The binder covers a patch of strands and loops on a cyclophilin-like domain-containing protein from Alphaproteobacteria. This surface mixes nonpolar leucine, valine and proline side chains with polar groups and several arginines.

Target sequence: MAQDRILISSEWGNVTAELADNAAVDALVRMLPITIGMRDHLRQEKTGNLPEALPEAPRQRDFSAGTLGLWGSDDFVIYYRSGRVPQPGIVILGTVTGDDSIFDCPGSIAVQLQRVR

Starting binder, a 92-residue helical minibinder: GAIKYFRKALKLMGLDKKKKKALREALEAYLEDLEEHKKYPDYPAYIIVYRAEEASGKEFPEEEYEEIVEYLAEFFKEASPEDVEEAIELLQ

Here is the predicted structure of the unmutated complex.
Amino acid sequence: MAQDRILISSEWGNVTAELADNAAVDALVRMLPITIGMRDHLRQEKTGNLPEALPEAPRQRDFSAGTLGLWGSDDFVIYYRSGRVPQPGIVILGTVTGDDSIFDCPGSIAVQLQRVR
Amino acid sequence: GAIKYFRKALKLMGLDKKKKKALREALEAYLEDLEEHKKYPDYPAYIIVYRAEEASGKEFPEEEYEEIVEYLAEFFKEASPEDVEEAIELLQ
């Protein structure tokens, strides 16, 4: 099965990600391209709100560095460190295929999400 | 003050050198953007417990995990920058 890919662009650099296969990802792809402001949490992640909520999909609590996650229904998260979150967990939206460490810094950043081929 | 909650959490977690280091680093990250992290006191609590588990290689039982998180969340809800620095001092 072919996997959709996105480009995540910012002033700090760009990375690509391979998207998961679920209803939340399908809805995310339909809203692209978008630009969202993202903030840092605990040198664990960058997080920002999507313009619209995504539909439910299976959740899990554990994740590795490089995971794209959905907290709640509209919090898009780039995890640059592994971790675990409280119930109900996150939807896995995809995985960064590149240097996720460009986000391993304090501060906020505007991020553009767009489809690639 | 708020430090009493942190001391309670420490008693439940138990300390060793690896946990102390992990917790100091997390508290230092918390201070880097205190105003943002204050908005969500439960989240730093969960992250700190995860990093303690990772450092020691031992997971807390669920009920104990929840109790530790509750004390840490209360600490972060009330803590001033000085309280967080005091917590770091306890971990030296």
């Amino acid at each position: 099965m072919a996997q959709d890919r996105i480009l995540i662009s910012s002033e700090w650099g760009n990375v690509t990600a391979e998207l998961a296969d679920n209803a939340a990802v399908d809805a995310l792809v339909r809203m692209l391209p978008i630009t969202i402001g993202m903030r840092d949490h605990l040198r664990q992640e960058k997080t920002g709100n999507l313009p619209e909520a995504l539909p439910e999909a299976p959740r899990q609590r554990d994740f590795s560095a490089g995971t794209l996650g959905l907290w709640g229904s509209d919090d898009f998260v780039i995890y640059y460190r592994s971790g675990r979150v409280p119930q109900p967990g996150i939807v896995i939206l995809g995985t960064v295929t590149g240097d996720d460490s460009i986000f391993d810094c304090p501060g906020s950043i505007a991020v553009q999400l767009q489809r690639v081929r | 003050g708020a430090i009493k909650y942190f001391r309670k959490a420490l008693k439940l977690m138990g300390l060793d050198k690896k946990k102390k280091k992990a917790l100091r680093e997390a508290l230092e990250a918390y201070l880097e953007d205190l105003e943002e992290h204050k908005k969500y006191p439960d989240y730093p609590a969960y992250i700190i417990v995860y990093r303690a588990e990772e450092a020691s290689g031992k997971e807390f039982p669920e009920e104990e995990y929840e109790e530790i998180v509750e004390y840490l969340a209360e600490f972060f809800k009330e803590a001033s920058p000085e309280d967080v620095e005091e917590a770091i001092e306890l971990l030296q």

All structures and effects on binding described here are computed predictions, not measurements. Each variant is compared with the parent sequence, the best design so far, and its mutations carry forward only if it becomes the new parent. Residues belong to the binder unless marked as the target's.

In helix 2, A29 rests against target L42 and R43, while E32 has no lasting contact. Loop residue Y40 grazes target H41. Does binding get better or worse with A29L/E32D/Y40N?

Prediction: Most likely neither. L29 touches only target R43, and D32 and N40 make no stable contact. Y43 gains contacts with target W71 and Y79, so small gains and losses may cancel.

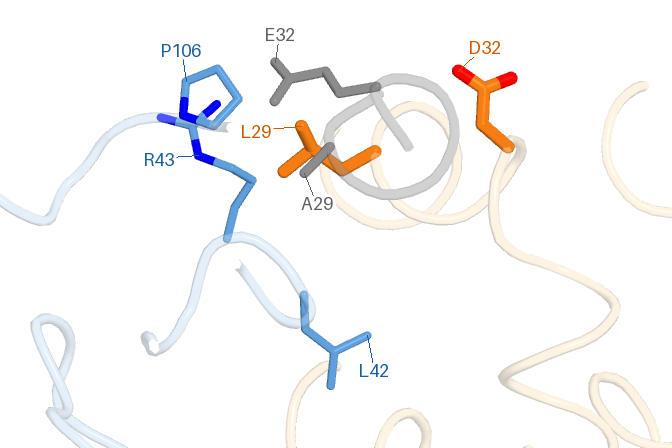
A29L/E32D near target L42, R43 and P106, with old side chains gray, new ones orange and target residues blue. Throughout, dashed lines are the polar contacts of just the one model drawn; only those that persist from model to model count as bonds in the text.

Y46, in helix 3, lies against target P86. Does Y46Q compromise recognition of the target?

Prediction: No, recognition is essentially unaffected. Glutamine touches target V85 and P86 and hydrogen-bonds to target R61, which may compensate for the missing ring.

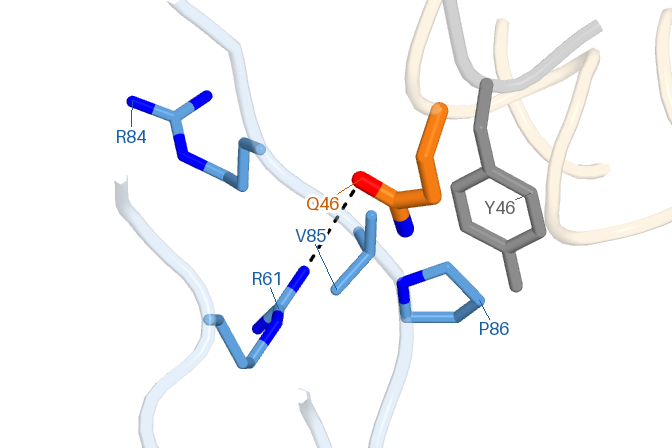
Y46Q beside target R61, R84, V85 and P86.

E36, in helix 2, forms a salt bridge with target R39. Does E36S leave affinity intact?

Prediction: Yes, affinity is expected to hold. Serine only brushes target R39, but D33 now pairs with that arginine, perhaps replacing the lost attraction.

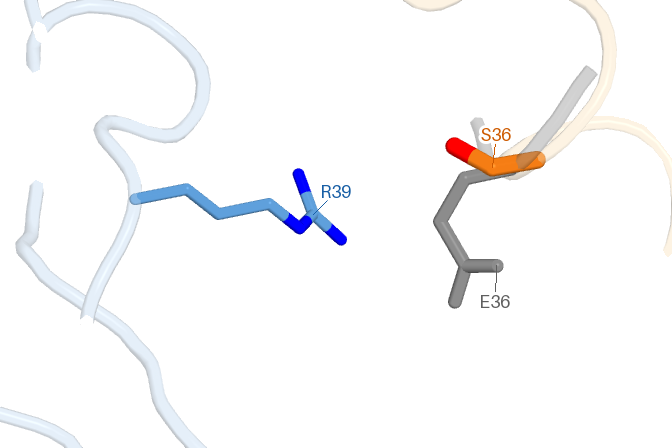
E36S beside target R39, with the old binder overlaid on the new pose.

In helix 3, Y43 touches target H41 and V85 and hydrogen-bonds to target E45. Y46 meets target P86, and I47 meets target L42 and Q44. What happens to binding with Y43N/Y46L/I47S?

Prediction: It likely falls sharply. No reliable bound arrangement emerges. Shrinking all three side chains probably removes too much packing, though no single mutation can be blamed.

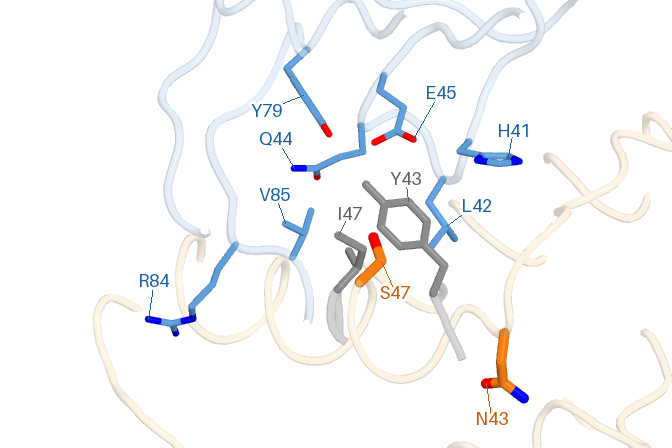
Y43N/I47S overlaid on the earlier pose, near target H41, L42, Q44, E45 and V85.

Along helix 3, Y46 touches target P86, Y50 covers target S82 and G83, and R51 hydrogen-bonds to target Q44 and the target L42 backbone. Is binding better or worse with Y46R/Y50M/R51K?

Prediction: Much worse, most likely. The binder's placement becomes uncertain. Losing two rings and adding positive charge near the target's arginines could both contribute.

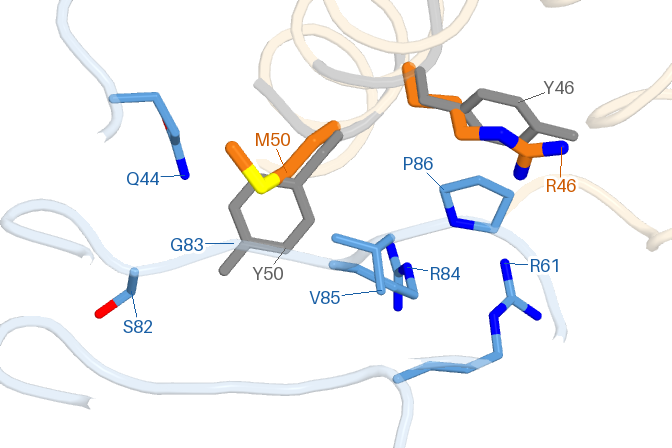
Y46R/Y50M overlaid on the earlier pose, near target R61 and S82 through P86.

H37, in helix 2, touches target H41 and hydrogen-bonds to the target L42 backbone. In helix 3, P44 touches target L42, while A52 has no stable partner. Does H37L/P44T/A52R compromise recognition?

Prediction: Yes, recognition is compromised. With no dependable model of this complex, the contacts cannot explain why.

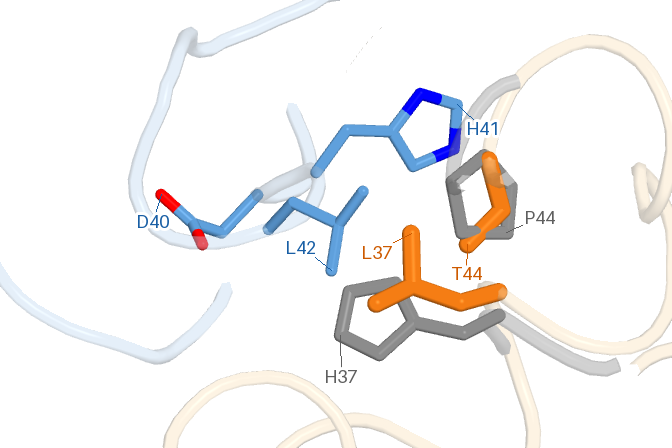
H37L/P44T overlaid on the earlier pose, near target D40, H41 and L42.

D42, early in helix 3, makes no lasting target contact. Does D42E leave affinity unchanged?

Prediction: No, modelled affinity increases, and this variant becomes the parent sequence. The longer glutamate reaches target P86, a plausible source of the gain. D33 also pairs with target R39, and Y43 engages target W71 and Y79, but those contacts appeared in neutral variants too.

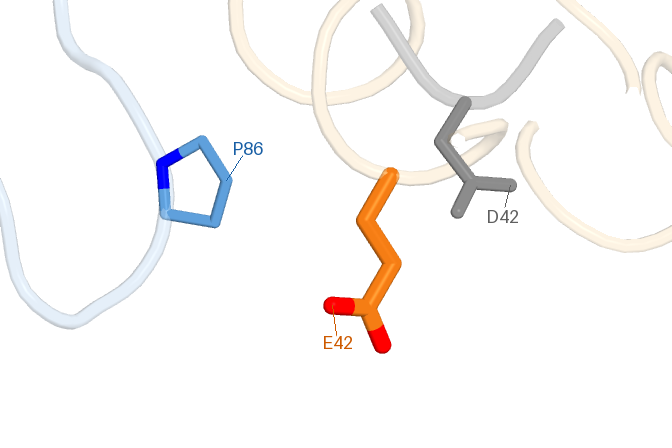
D42E beside target P86.

R51 now hydrogen-bonds to target Q44 and the backbone of target L42 and R43, while lying against the like-charged target R81. What happens to binding with R51Y?

Prediction: It likely goes down. Tyrosine keeps the backbone bonds but loses the bond to target Q44, and both Y50 and E62 lose hold of target R84. These losses apparently outweigh any relief of charge repulsion.

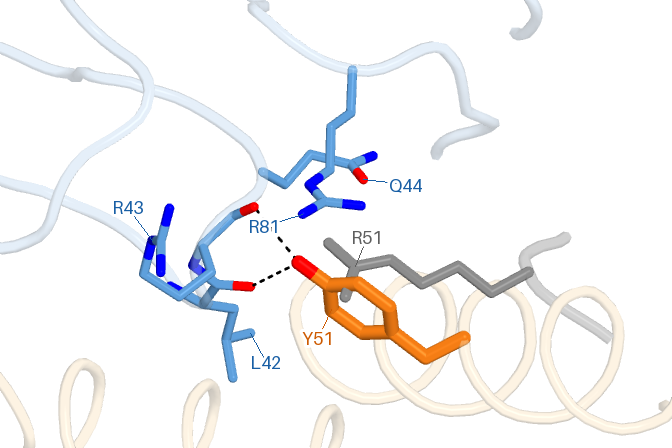
R51Y among target L42, R43, Q44 and R81.

Y50 lies along target loop residues S82, G83 and R84. Does binding get better or worse with Y50R?

Prediction: Far worse, most likely. No trustworthy binding mode is found. A flat ring probably suits this loop better than a flexible, positive side chain close to target R84.

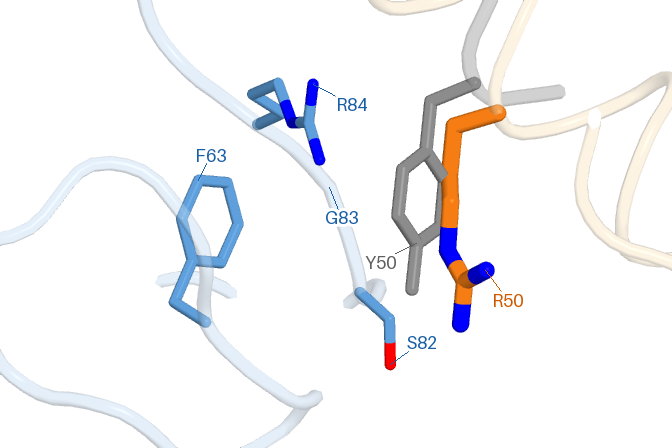
Y50R near target F63, S82, G83 and R84.

I47, in helix 3, touches target Q44 in the current parent. Does I47H compromise recognition?

Prediction: No, recognition improves, and I47H joins the parent sequence. Histidine contacts target L42 and Q44 and hydrogen-bonds to the target L42 backbone, suggesting that this spot rewards a polar ring. R51 shifts its backbone bonding to target S82, and E54 forms a salt bridge with target R81.

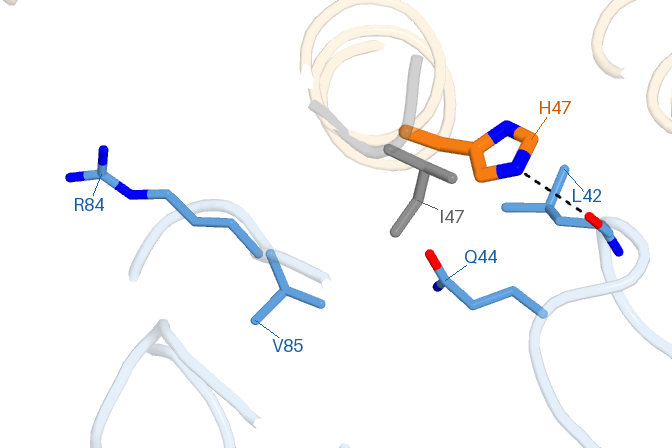
I47H among target L42, Q44, R84 and V85.

Y50 now rests on target S82 and G83. Does Y50Q leave affinity intact?

Prediction: No, computed affinity drops steeply. Glutamine retains contact only with target G83. Since a neutral replacement suffers as arginine did, losing tyrosine's broad surface is the likely common cause.

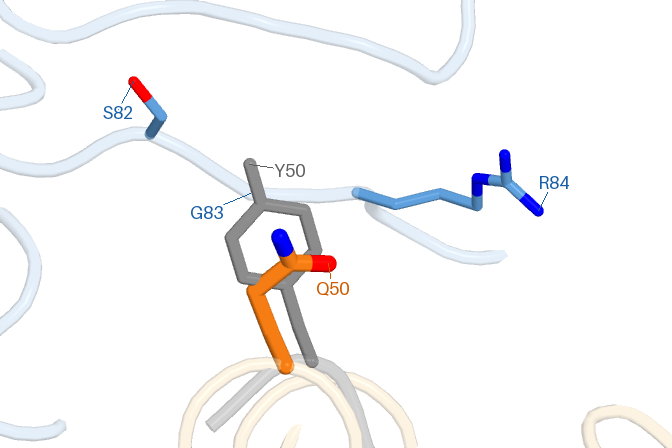
Y50Q beside target S82, G83 and R84.

Y46 now hydrogen-bonds to target R61 and lies across target R84, V85 and P86. What happens to binding with Y46W?

Prediction: It likely drops a great deal. The binder cannot be placed reliably. Tryptophan's double ring may be too bulky for a site that accepted tyrosine and glutamine.

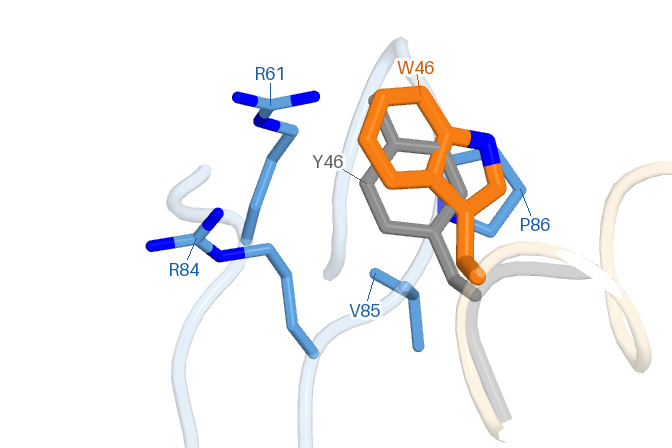
Y46W near target R61, R84, V85 and P86.

H37 hydrogen-bonds to target H41 and touches target L42. Y46 bonds to target R61 and covers target R84 through P86, while Y65, in helix 4, meets target R84. Is binding better or worse with H37L/Y46F/Y65F?

Prediction: Better, most likely, and all three enter the parent sequence. L37 sits against target L42, F46 keeps the loop packing without the hydrogen bond, and F65 skims target R84. D33 and E36 newly engage target H41. Nonpolar packing may help, but the credit cannot be divided among the mutations.

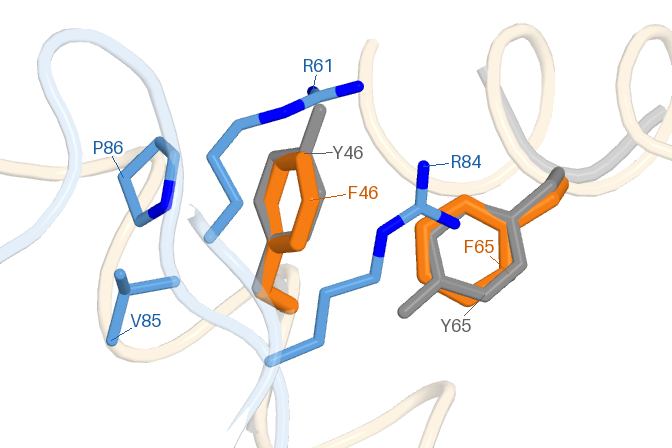
Y46F/Y65F near target R61, R84, V85 and P86.

F46 presses against target R84, V85 and P86. Does F46R compromise recognition?

Prediction: Yes, severely. No convincing complex forms in the model. Arginine would bring positive charge near target R61 and R84, so repulsion is a reasonable explanation, especially as uncharged glutamine was tolerated earlier.

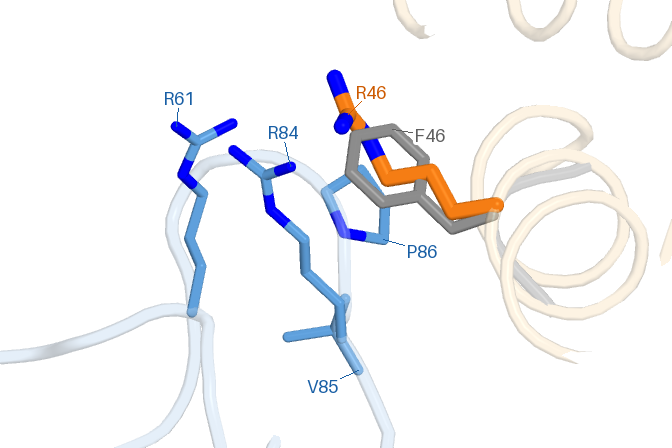
F46R overlaid on the earlier pose, near target R61, R84, V85 and P86.

E36 now pairs with target R39 and also touches and hydrogen-bonds to target H41. Does E36G leave affinity intact?

Prediction: No, affinity is expected to drop. Glycine loses these contacts and may loosen helix 2. Serine was tolerated here, but in a parent where E36 did not yet engage target H41.

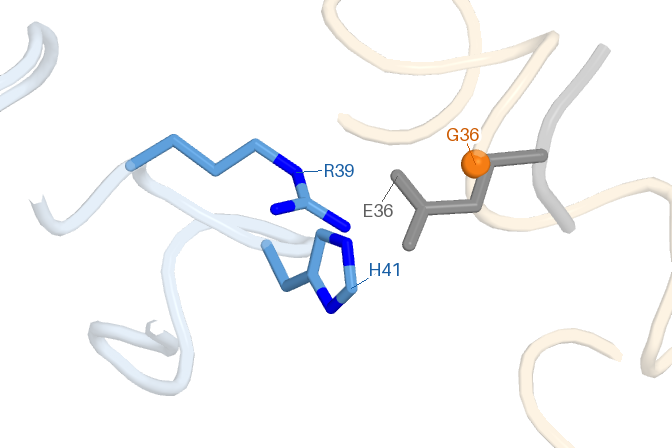
E36G beside target R39 and H41.

In the parent, E36 still links target R39 and H41. What happens to binding with E36D?

Prediction: It likely goes up, and E36D is kept. Aspartate preserves the salt bridge and hydrogen bond while adding packing against target R39, and D33 gains a bond to the target L42 backbone. The shorter acid may let helix 2 fit more snugly.

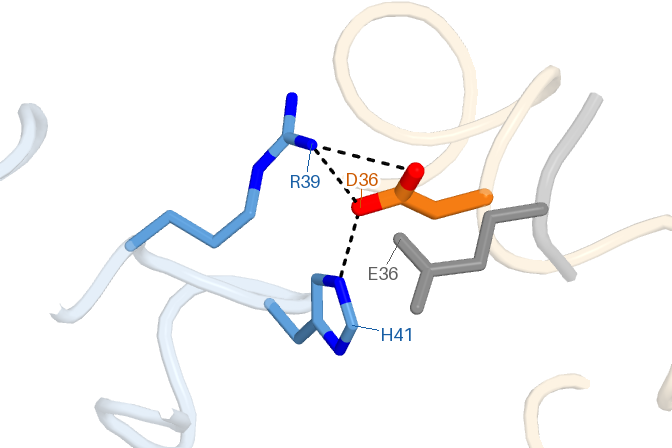
E36D beside target R39 and H41.

The best design carries E36D/H37L/D42E/Y46F/I47H/Y65F. Its interface is confidently modelled, and it is predicted to bind far better than the starting binder.

Final sequence: GAIKYFRKALKLMGLDKKKKKALREALEAYLEDLEDLKKYPEYPAFHIVYRAEEASGKEFPEEEFEEIVEYLAEFFKEASPEDVEEAIELLQ

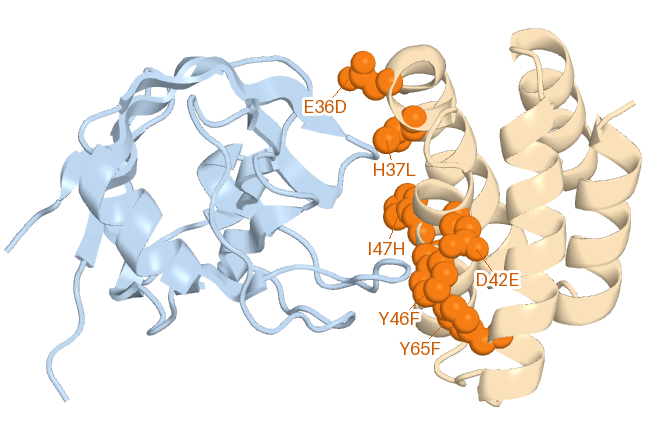
The final complex, with the target pale blue, the binder pale orange and side chains that differ from the start as orange spheres.

The predictions favor an interface built around helix 3. Y50 covers target S82 through R84, a moderately sized, uncharged residue such as F46 covers target R84 through P86, and E42 reaches target P86. H47 and R51 supply hydrogen bonds to the target backbone and target Q44. Y43 bonds to target E45 and Y79, although it was never changed alone.

On helix 2, the favored design places a short acid, D36, by target R39 and H41, with L37 against target L42. Further acids, E54, E62 and E66, complement the target's arginines, though their individual value is untested. The predictions argue against arginine or tryptophan at binder position 46, giving up the ring at 50, tyrosine at 51, glycine at 36, and shrinking positions 43, 46 and 47 together.